User: The target is a glycosyltransferase family 4 protein from Actinomycetes: PAALRETAGPHIGFLGRIAPEKGLHHLVDAFRTIPDPEARLLIAGDYSKVAGGSVVGALRARAGDDTRIRFTGFLADDRVAGFYASLDAFALPSVAEESFGISQAEAMMLGVPSVASDAPGMRVPVSETGFGRLFPPGDVRALARALLEVAAYAPERRAEGGRDARARYGTDSCLDAYDALFQEAGAVQGAPA

The starting design is a 63-residue minibinder: MKLSFEEAIEILKLLYPYYSNRGGPMSDEEIVDKLYKMFRGLKKENGFEKDLTKEELAEVLKQ

Folding the sequences together gives this model.
Amino acid sequence: PAALRETAGPHIGFLGRIAPEKGLHHLVDAFRTIPDPEARLLIAGDYSKVAGGSVVGALRARAGDDTRIRFTGFLADDRVAGFYASLDAFALPSVAEESFGISQAEAMMLGVPSVASDAPGMRVPVSETGFGRLFPPGDVRALARALLEVAAYAPERRAEGGRDARARYGTDSCLDAYDALFQEAGAVQGAPA
Amino acid sequence: MKLSFEEAIEILKLLYPYYSNRGGPMSDEEIVDKLYKMFRGLKKENGFEKDLTKEELAEVLKQ
């Protein structure tokens, strides 16, 4: 989708509830070490209402003057597939144990490799498919390295990864079962139903 | 956080295959030109003393 893919450089994204346990501050730090002015970081989702401040506000402050970092806000259901399709890499950098992460499976089914924290639940789609990389939770330099490694996957590897992910996760009942097994996460983007 | 020369080179070596493998129209020379500009920016921003010519960077990126 042309609207979210603005440049030829690596496009990295996250979609989900914007909450402290998602480790997005580590993702911002990792992204800022990438020197490519055409790189983009796209953070999609709604935010947790927290007394004393917004998580999104803190992330915007951490991004500083780096205009390559974009906060899209809540994406309507009909925009989500296009969002994933615009990415070279999906990131799930959570610092707490949580569920499987339906959003990473969705991105993978569309041919987008995932970089996920190496922790129970989150590691599962990458471990099962090999379509992505794991990194130690909180390790900013490892995160940056993994993002660039997966962004460089050739088109045929992306197509193969997408097919494998769809074969494994391509029914709603399968994704519901994985989510229930690792259930401690909120709604994908945190928006009211 | 400041990057060392070695860390800067590592990042550029990871960016090279992104542009090379994605089937874009850029020639190898164009990719090296792009990464050399990034190298110059990294050196300025991070203050490391080691330097490379564009030709030396091209050789390093092929390793």
């Amino acid at each position: 989708p042309a609207a979210l893919r603005e440049t030829a450089g690596p496009h990295i994204g996250f979609l989900g509830r914007i909450a402290p346990e998602k480790g997005l501050h580590h993702l911002v730090d990792a992204f800022r070490t990438i020197p490519d002015p055409e790189a983009r970081l796209l953070i999609a989702g709604d935010y947790s209402k927290v007394a004393g401040g917004s998580v999104v506000g803190a992330l915007r402050a951490r991004a500083g003057d780096d205009t390559r970092i974009r906060f899209t806000g809540f994406l309507a259901d009909d925009r989500v597939a296009g969002f994933y399709a615009s990415l070279d890499a999906f990131a799930l950098p959570s610092v707490a144990e949580e569920s499987f992460g339906i959003s990473q499976a969705e991105a993978m089914m569309l041919g987008v490799p995932s970089v996920a924290s190496d922790a129970p639940g989150m590691r599962v789609p990458v471990s099962e498919t090999g379509f992505g990389r794991l990194f130690p939770p909180g390790d900013v330099r490892a995160l940056a390295r993994a993002l660039l490694e997966v962004a460089a996957y050739a088109p045929e590897r992306r197509a193969e990864g997408g097919r494998d992910a769809r074969a494994r996760y391509g029914t709603d009942s399968c994704l519901d079962a994985y989510d229930a097994l690792f259930q401690e996460a909120g709604a994908v983007q945190g928006a009211p139903a | 956080m400041k990057l060392s020369f070695e860390e800067a080179i590592e990042i550029l070596k990871l960016l090279y295959p992104y542009y090379s493998n994605r089937g874009g129209p850029m020639s190898d020379e164009e990719i090296v030109d792009k990464l050399y500009k990034m190298f110059r920016g990294l050196k300025k921003e991070n203050g490391f003393e080691k330097d490379l010519t564009k030709e030396e960077l091209a050789e390093v990126l092929k390793q």

Where do they meet?

Reply: The structures and outcomes here all come from a computational model, so they are plausible predictions that no measurement has confirmed. The binder's first helix lies against a target helix bearing Arg141, Arg145, Leu148, Glu149 and Ala152, and reaches loops around the target's Pro10, Pro35 and Asp88. The binder's second helix meets the target loop carrying Pro35, Asp36 and Glu38. The site mixes nonpolar surface with charged side chains.

User: What does T53S do in a binder loop?

Reply: The mutant ranks about level with the starting design. Serine keeps threonine's hydroxyl and drops its methyl group, but neither residue makes lasting contact with the target. The edit is not kept.

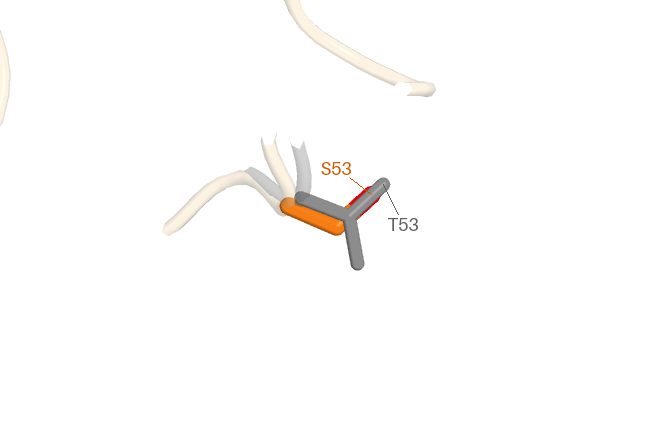
T53S is shown with the old side chain in gray and the new in orange; target residues, blue in these close-ups, are too distant to appear here. Only one of the repeated predictions is pictured each time, with dashes for its possible hydrogen bonds; some don't hold up in repeat predictions, and the text doesn't count them.

User: And P25E, also in a loop?

Reply: Predicted affinity is essentially unchanged. A rigid proline becomes a flexible, charged glutamate, and neither engages the target steadily. Binder Leu15 picks up contact with target Pro10, to no evident benefit, so Pro25 stays.

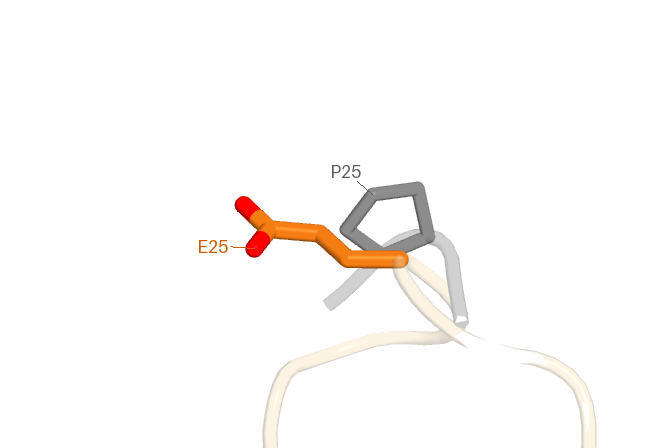
P25E is shown with no target residue near enough to draw.

User: What about Y18F in the first helix?

Reply: It is comparable by the score, and is not carried forward. Binder Tyr18 hydrogen-bonds to the target's Arg5 and Asp88 and to the backbone of its Ala8 and Gly9. Phenylalanine lacks the hydroxyl and loses those bonds, yet still nestles among target Gly9, Pro10, Asp88, Ala151 and Ala152. This suggests that the hydrogen bonds add little on balance, perhaps because water can satisfy the same groups.

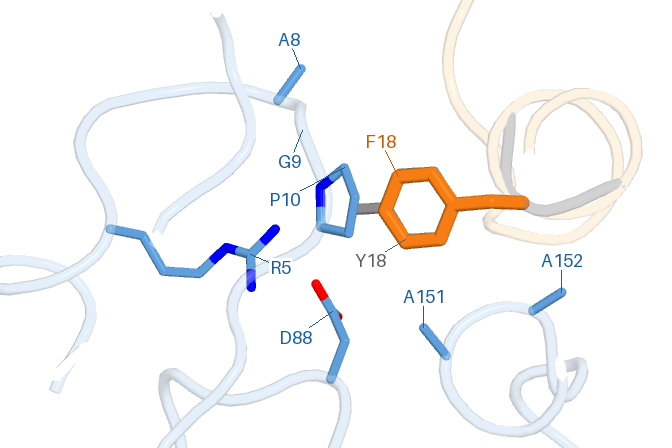
Y18F is shown among target Arg5, Ala8, Gly9, Pro10, Asp88, Ala151 and Ala152.

User: How does R22H fare, further along that helix?

Reply: The ranking hardly moves. Binder Arg22 forms a salt bridge with target Asp88, but also sits near the positive charges of target Arg5 and Arg158. Histidine instead rests against the target's Ala152, Pro155 and Arg158, hydrogen-bonding to Arg158 and the Tyr153 backbone. Giving up both attraction and repulsion may amount to an even trade. Arg22 remains.

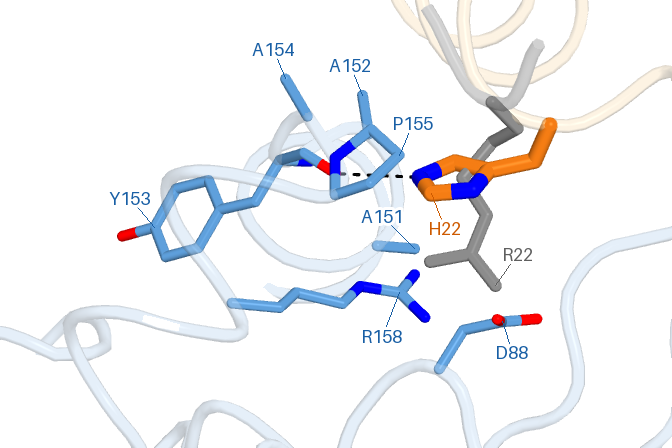
R22H is shown with target residues including Asp88, Ala152, Tyr153, Pro155 and Arg158.

User: What happens with K62R in the third helix?

Reply: Predicted binding stays about the same. The edit preserves the positive charge at a position where neither side chain holds on to the target, and the starting design is still the best design so far.

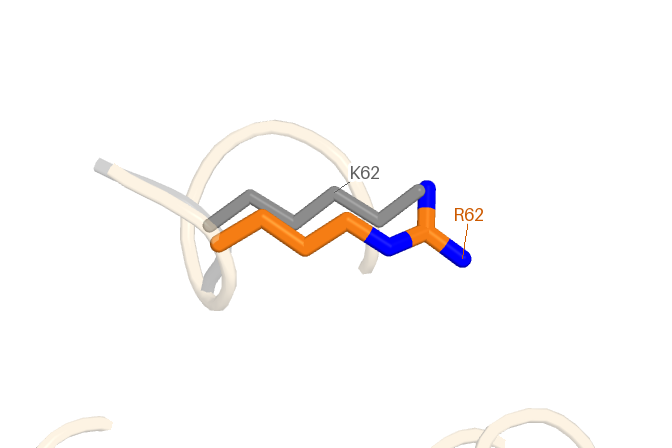
K62R is shown without target residues, as none lies close by.

User: What does Y18H give?

Reply: This mutant ranks lower and is set aside. Histidine keeps much of tyrosine's packing and hydrogen-bonds to the backbone of target Ala8 and Ala151, but loses the bonds to target Arg5, Gly9 and Asp88. Binder Leu15 also shifts from target Pro35 and Leu148 toward Pro10. Since phenylalanine manages without those bonds, the likelier cause is that a smaller, more polar ring suits this niche less well.

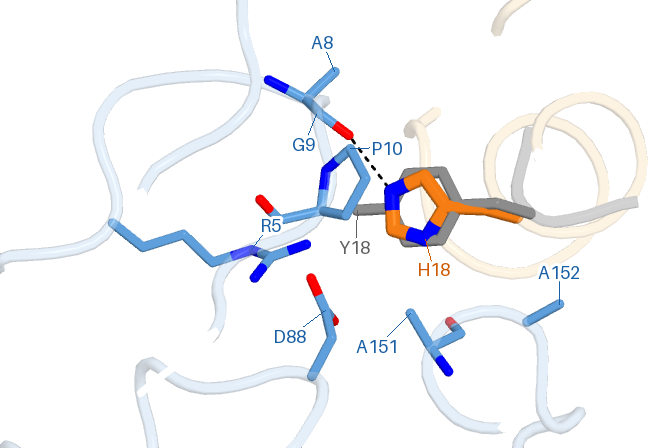
Y18H is shown beside target Arg5, Ala8, Gly9, Pro10, Asp88, Ala151 and Ala152.

User: And R22Q?

Reply: There is no appreciable change in predicted affinity, and the edit is not adopted. Neutral glutamine loses the salt bridge to target Asp88, escapes the nearby positive charges and only grazes target Ala151. Together with the histidine mutant, this implies that binder position 22 contributes little overall.

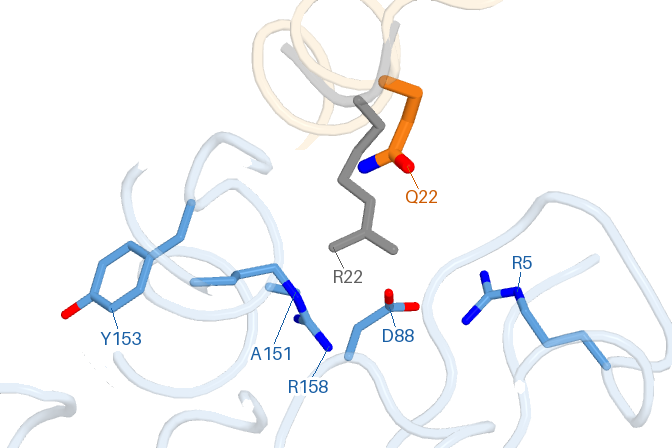
R22Q is shown with target Arg5, Asp88, Ala151, Tyr153 and Arg158.

User: How about L14A, in the middle of the first helix?

Reply: Predicted affinity falls. Binder Leu14 lies across target Arg145, Leu148 and Glu149, whereas alanine reaches only Leu148. Even charged side chains have hydrocarbon stems that a leucine can lean on, and a lone methyl group probably leaves that surface uncovered. Leu14 is retained.

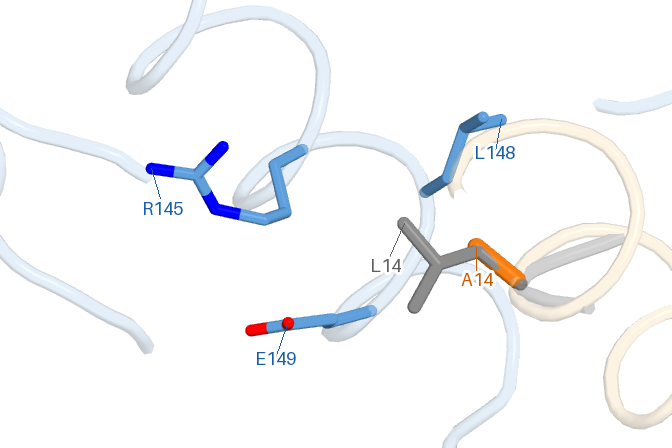
L14A is shown facing target Arg145, Leu148 and Glu149.

User: What is the result of Y18L?

Reply: The mutant is predicted to bind far worse. Leucine still touches target Pro10, Ala151 and Ala152, but gives up tyrosine's hydrogen bonds and its packing against target Gly9 and Asp88. Phenylalanine is also nonpolar and is tolerated, so the niche appears to favor a broad, flat ring over a branched side chain. That also fits histidine's smaller penalty. Tyr18 stays.

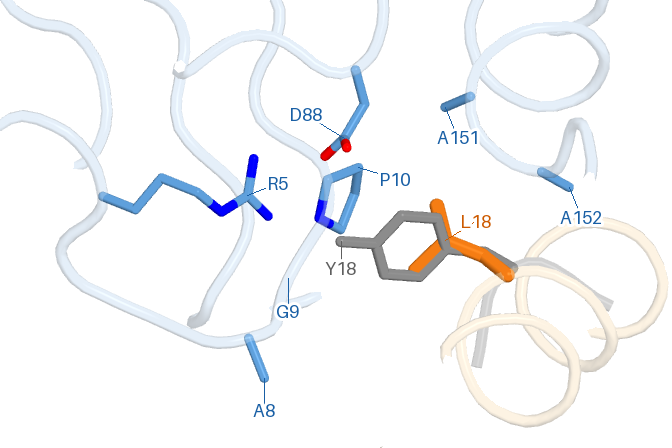
Y18L is shown amid target Arg5, Ala8, Gly9, Pro10, Asp88, Ala151 and Ala152.

User: And Y19R, at the neighboring position?

Reply: It ranks much lower, so it is dropped. Binder Tyr19 rests on target Gly9 and hydrogen-bonds to target Asp36. Arginine replaces these contacts with salt bridges to target Asp36 and Glu38, while binder Lys34 loses its own bridge to Glu38. The new charge may largely displace an existing partner while sacrificing the ring's packing.

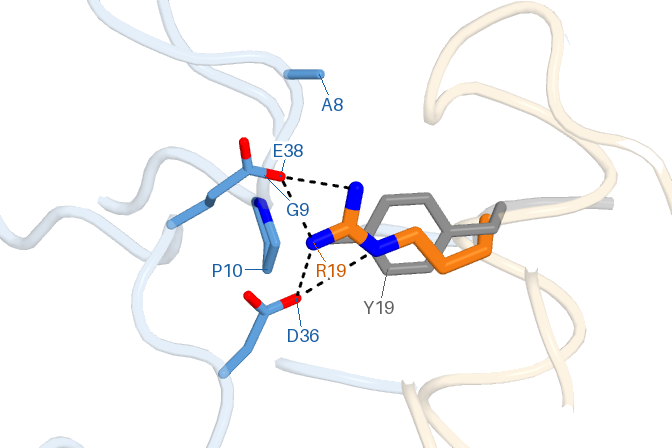
Y19R is shown near target Ala8, Gly9, Pro10, Asp36 and Glu38.

User: What does L15Y do in the same helix?

Reply: It is predicted to diminish binding sharply. Binder Leu15 fits against target Pro35, Asp36 and Leu148. Tyrosine keeps these contacts and adds target Pro10 and Ile34, but binder Glu7 and Arg22 lose their packing against target Arg141 and Arg158, respectively. The added contacts do not explain the drop; possibly the larger side chain crowds the interface or buries its hydroxyl without a partner. Leu15 is kept.

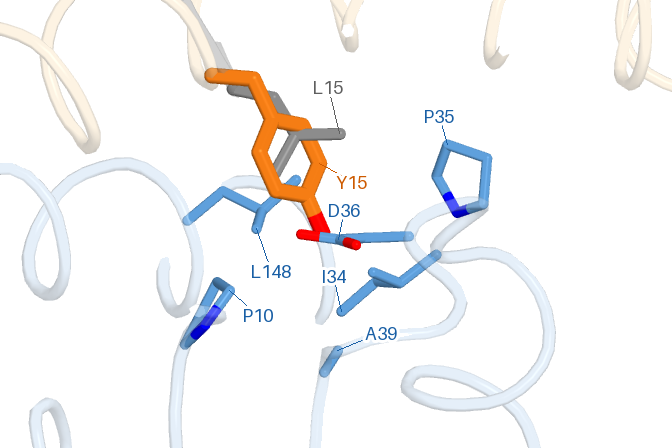
L15Y is shown with target Pro10, Ile34, Pro35, Asp36, Ala39 and Leu148.

User: How does L14V compare?

Reply: It is inferior by the score, leaving the starting design in place. Valine touches target Leu148 and Glu149 but lacks leucine's contact with Arg145, and binder Met38 comes away from target Pro35. Valine's shorter reach is a plausible cause, and its branching next to the backbone is also less suited to a helix.

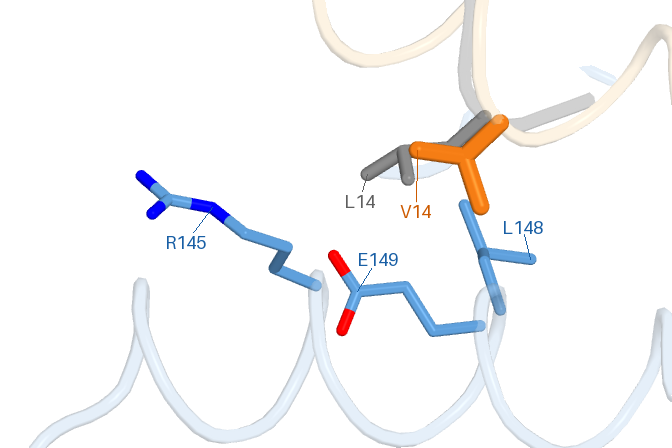
L14V is shown opposite target Arg145, Leu148 and Glu149.

User: What about A8S, early in the binder's first helix?

Reply: Predicted affinity rises, and this mutant becomes the best design so far. Serine adds a hydroxyl, but neither it nor alanine has a persistent contact with the target. Binder Leu15 gains contact with target Pro10, though that also happens in mutants that rank no higher. The contacts therefore leave this gain unexplained.

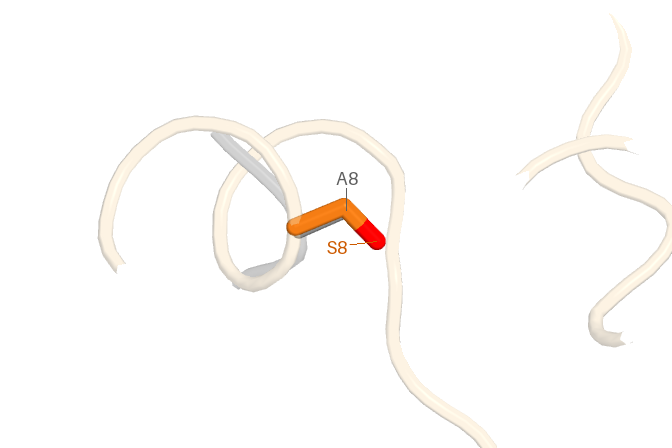
A8S is shown with no target residue within drawing range.

User: With Ser8 in the binder, what does L14H do?

Reply: It ranks below the best design so far and is not kept. Histidine lies against target Leu148 and Glu149 and adds a hydrogen bond to Glu149. Like alanine and valine, however, it loses leucine's contact with target Arg145. Binder Glu10 now leans on that arginine, but neither addition seems to make up for leucine's nonpolar fit.

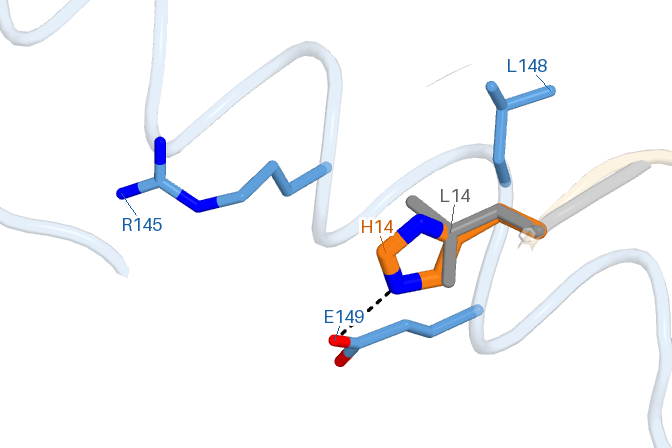
L14H is shown alongside target Arg145, Leu148 and Glu149.

User: And P17E, in the first helix of the A8S design?

Reply: This edit is predicted to boost binding, and it is carried forward. Both proline and glutamate touch target Ala152. Elsewhere, binder Ile11 gains contact with target Leu148 and binder Asn21 with target Ala154, while binder Glu7 stops packing against target Arg141 but keeps their salt bridge. Proline cannot donate a helical backbone hydrogen bond, so replacing it may let the helix settle more evenly. The new glutamate forms no salt bridge with the target.

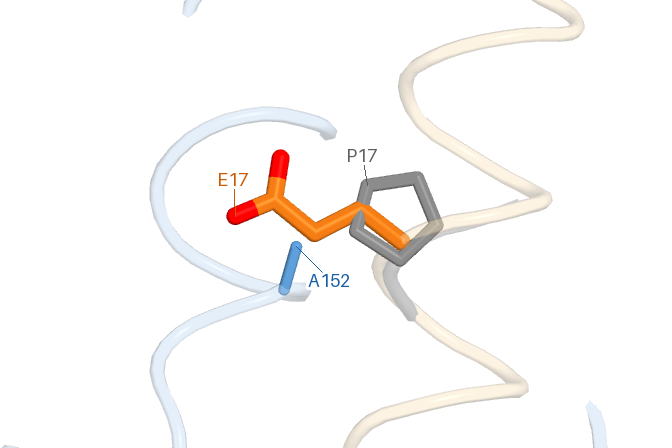
P17E is shown next to target Ala152.

User: Which design is best overall?

Reply: The one combining A8S and P17E ranks far higher than the start, and its interface is predicted with confidence. Its sequence is: MKLSFEESIEILKLLYEYYSNRGGPMSDEEIVDKLYKMFRGLKKENGFEKDLTKEELAEVLKQ

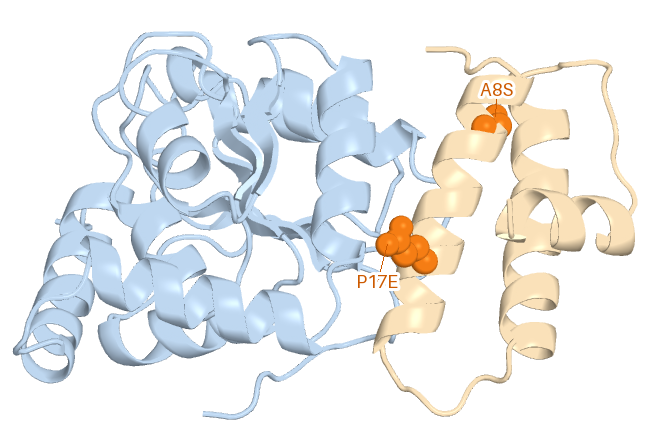
The final complex is shown with the target in pale blue, the binder in pale orange and the side chains from A8S and P17E as orange spheres.

User: What does this target want from a binder?

Reply: The predictions favor an interface carried by binder positions 14, 15, 18 and 19. Leucine suits position 14, spanning target Arg145, Leu148 and Glu149, and position 15, between target Pro35 and Leu148. Position 18 calls for tyrosine or phenylalanine between target Pro10 and Ala152, and position 19 favors tyrosine against target Gly9 and Asp36. Around this core, binder Glu7, Glu10 and Lys34 pair with target Arg141, Arg145 and Glu38, respectively, though no edit isolates their value.

The predictions also favor serine over alanine at binder position 8 and glutamate over proline at 17, and are indifferent to the edits at 22, 25, 53 and 62. They argue against shorter side chains or histidine at 14, a bulky tyrosine at 15, leucine or histidine at 18, and arginine at 19, even when the replacement brings a new hydrogen bond or salt bridge.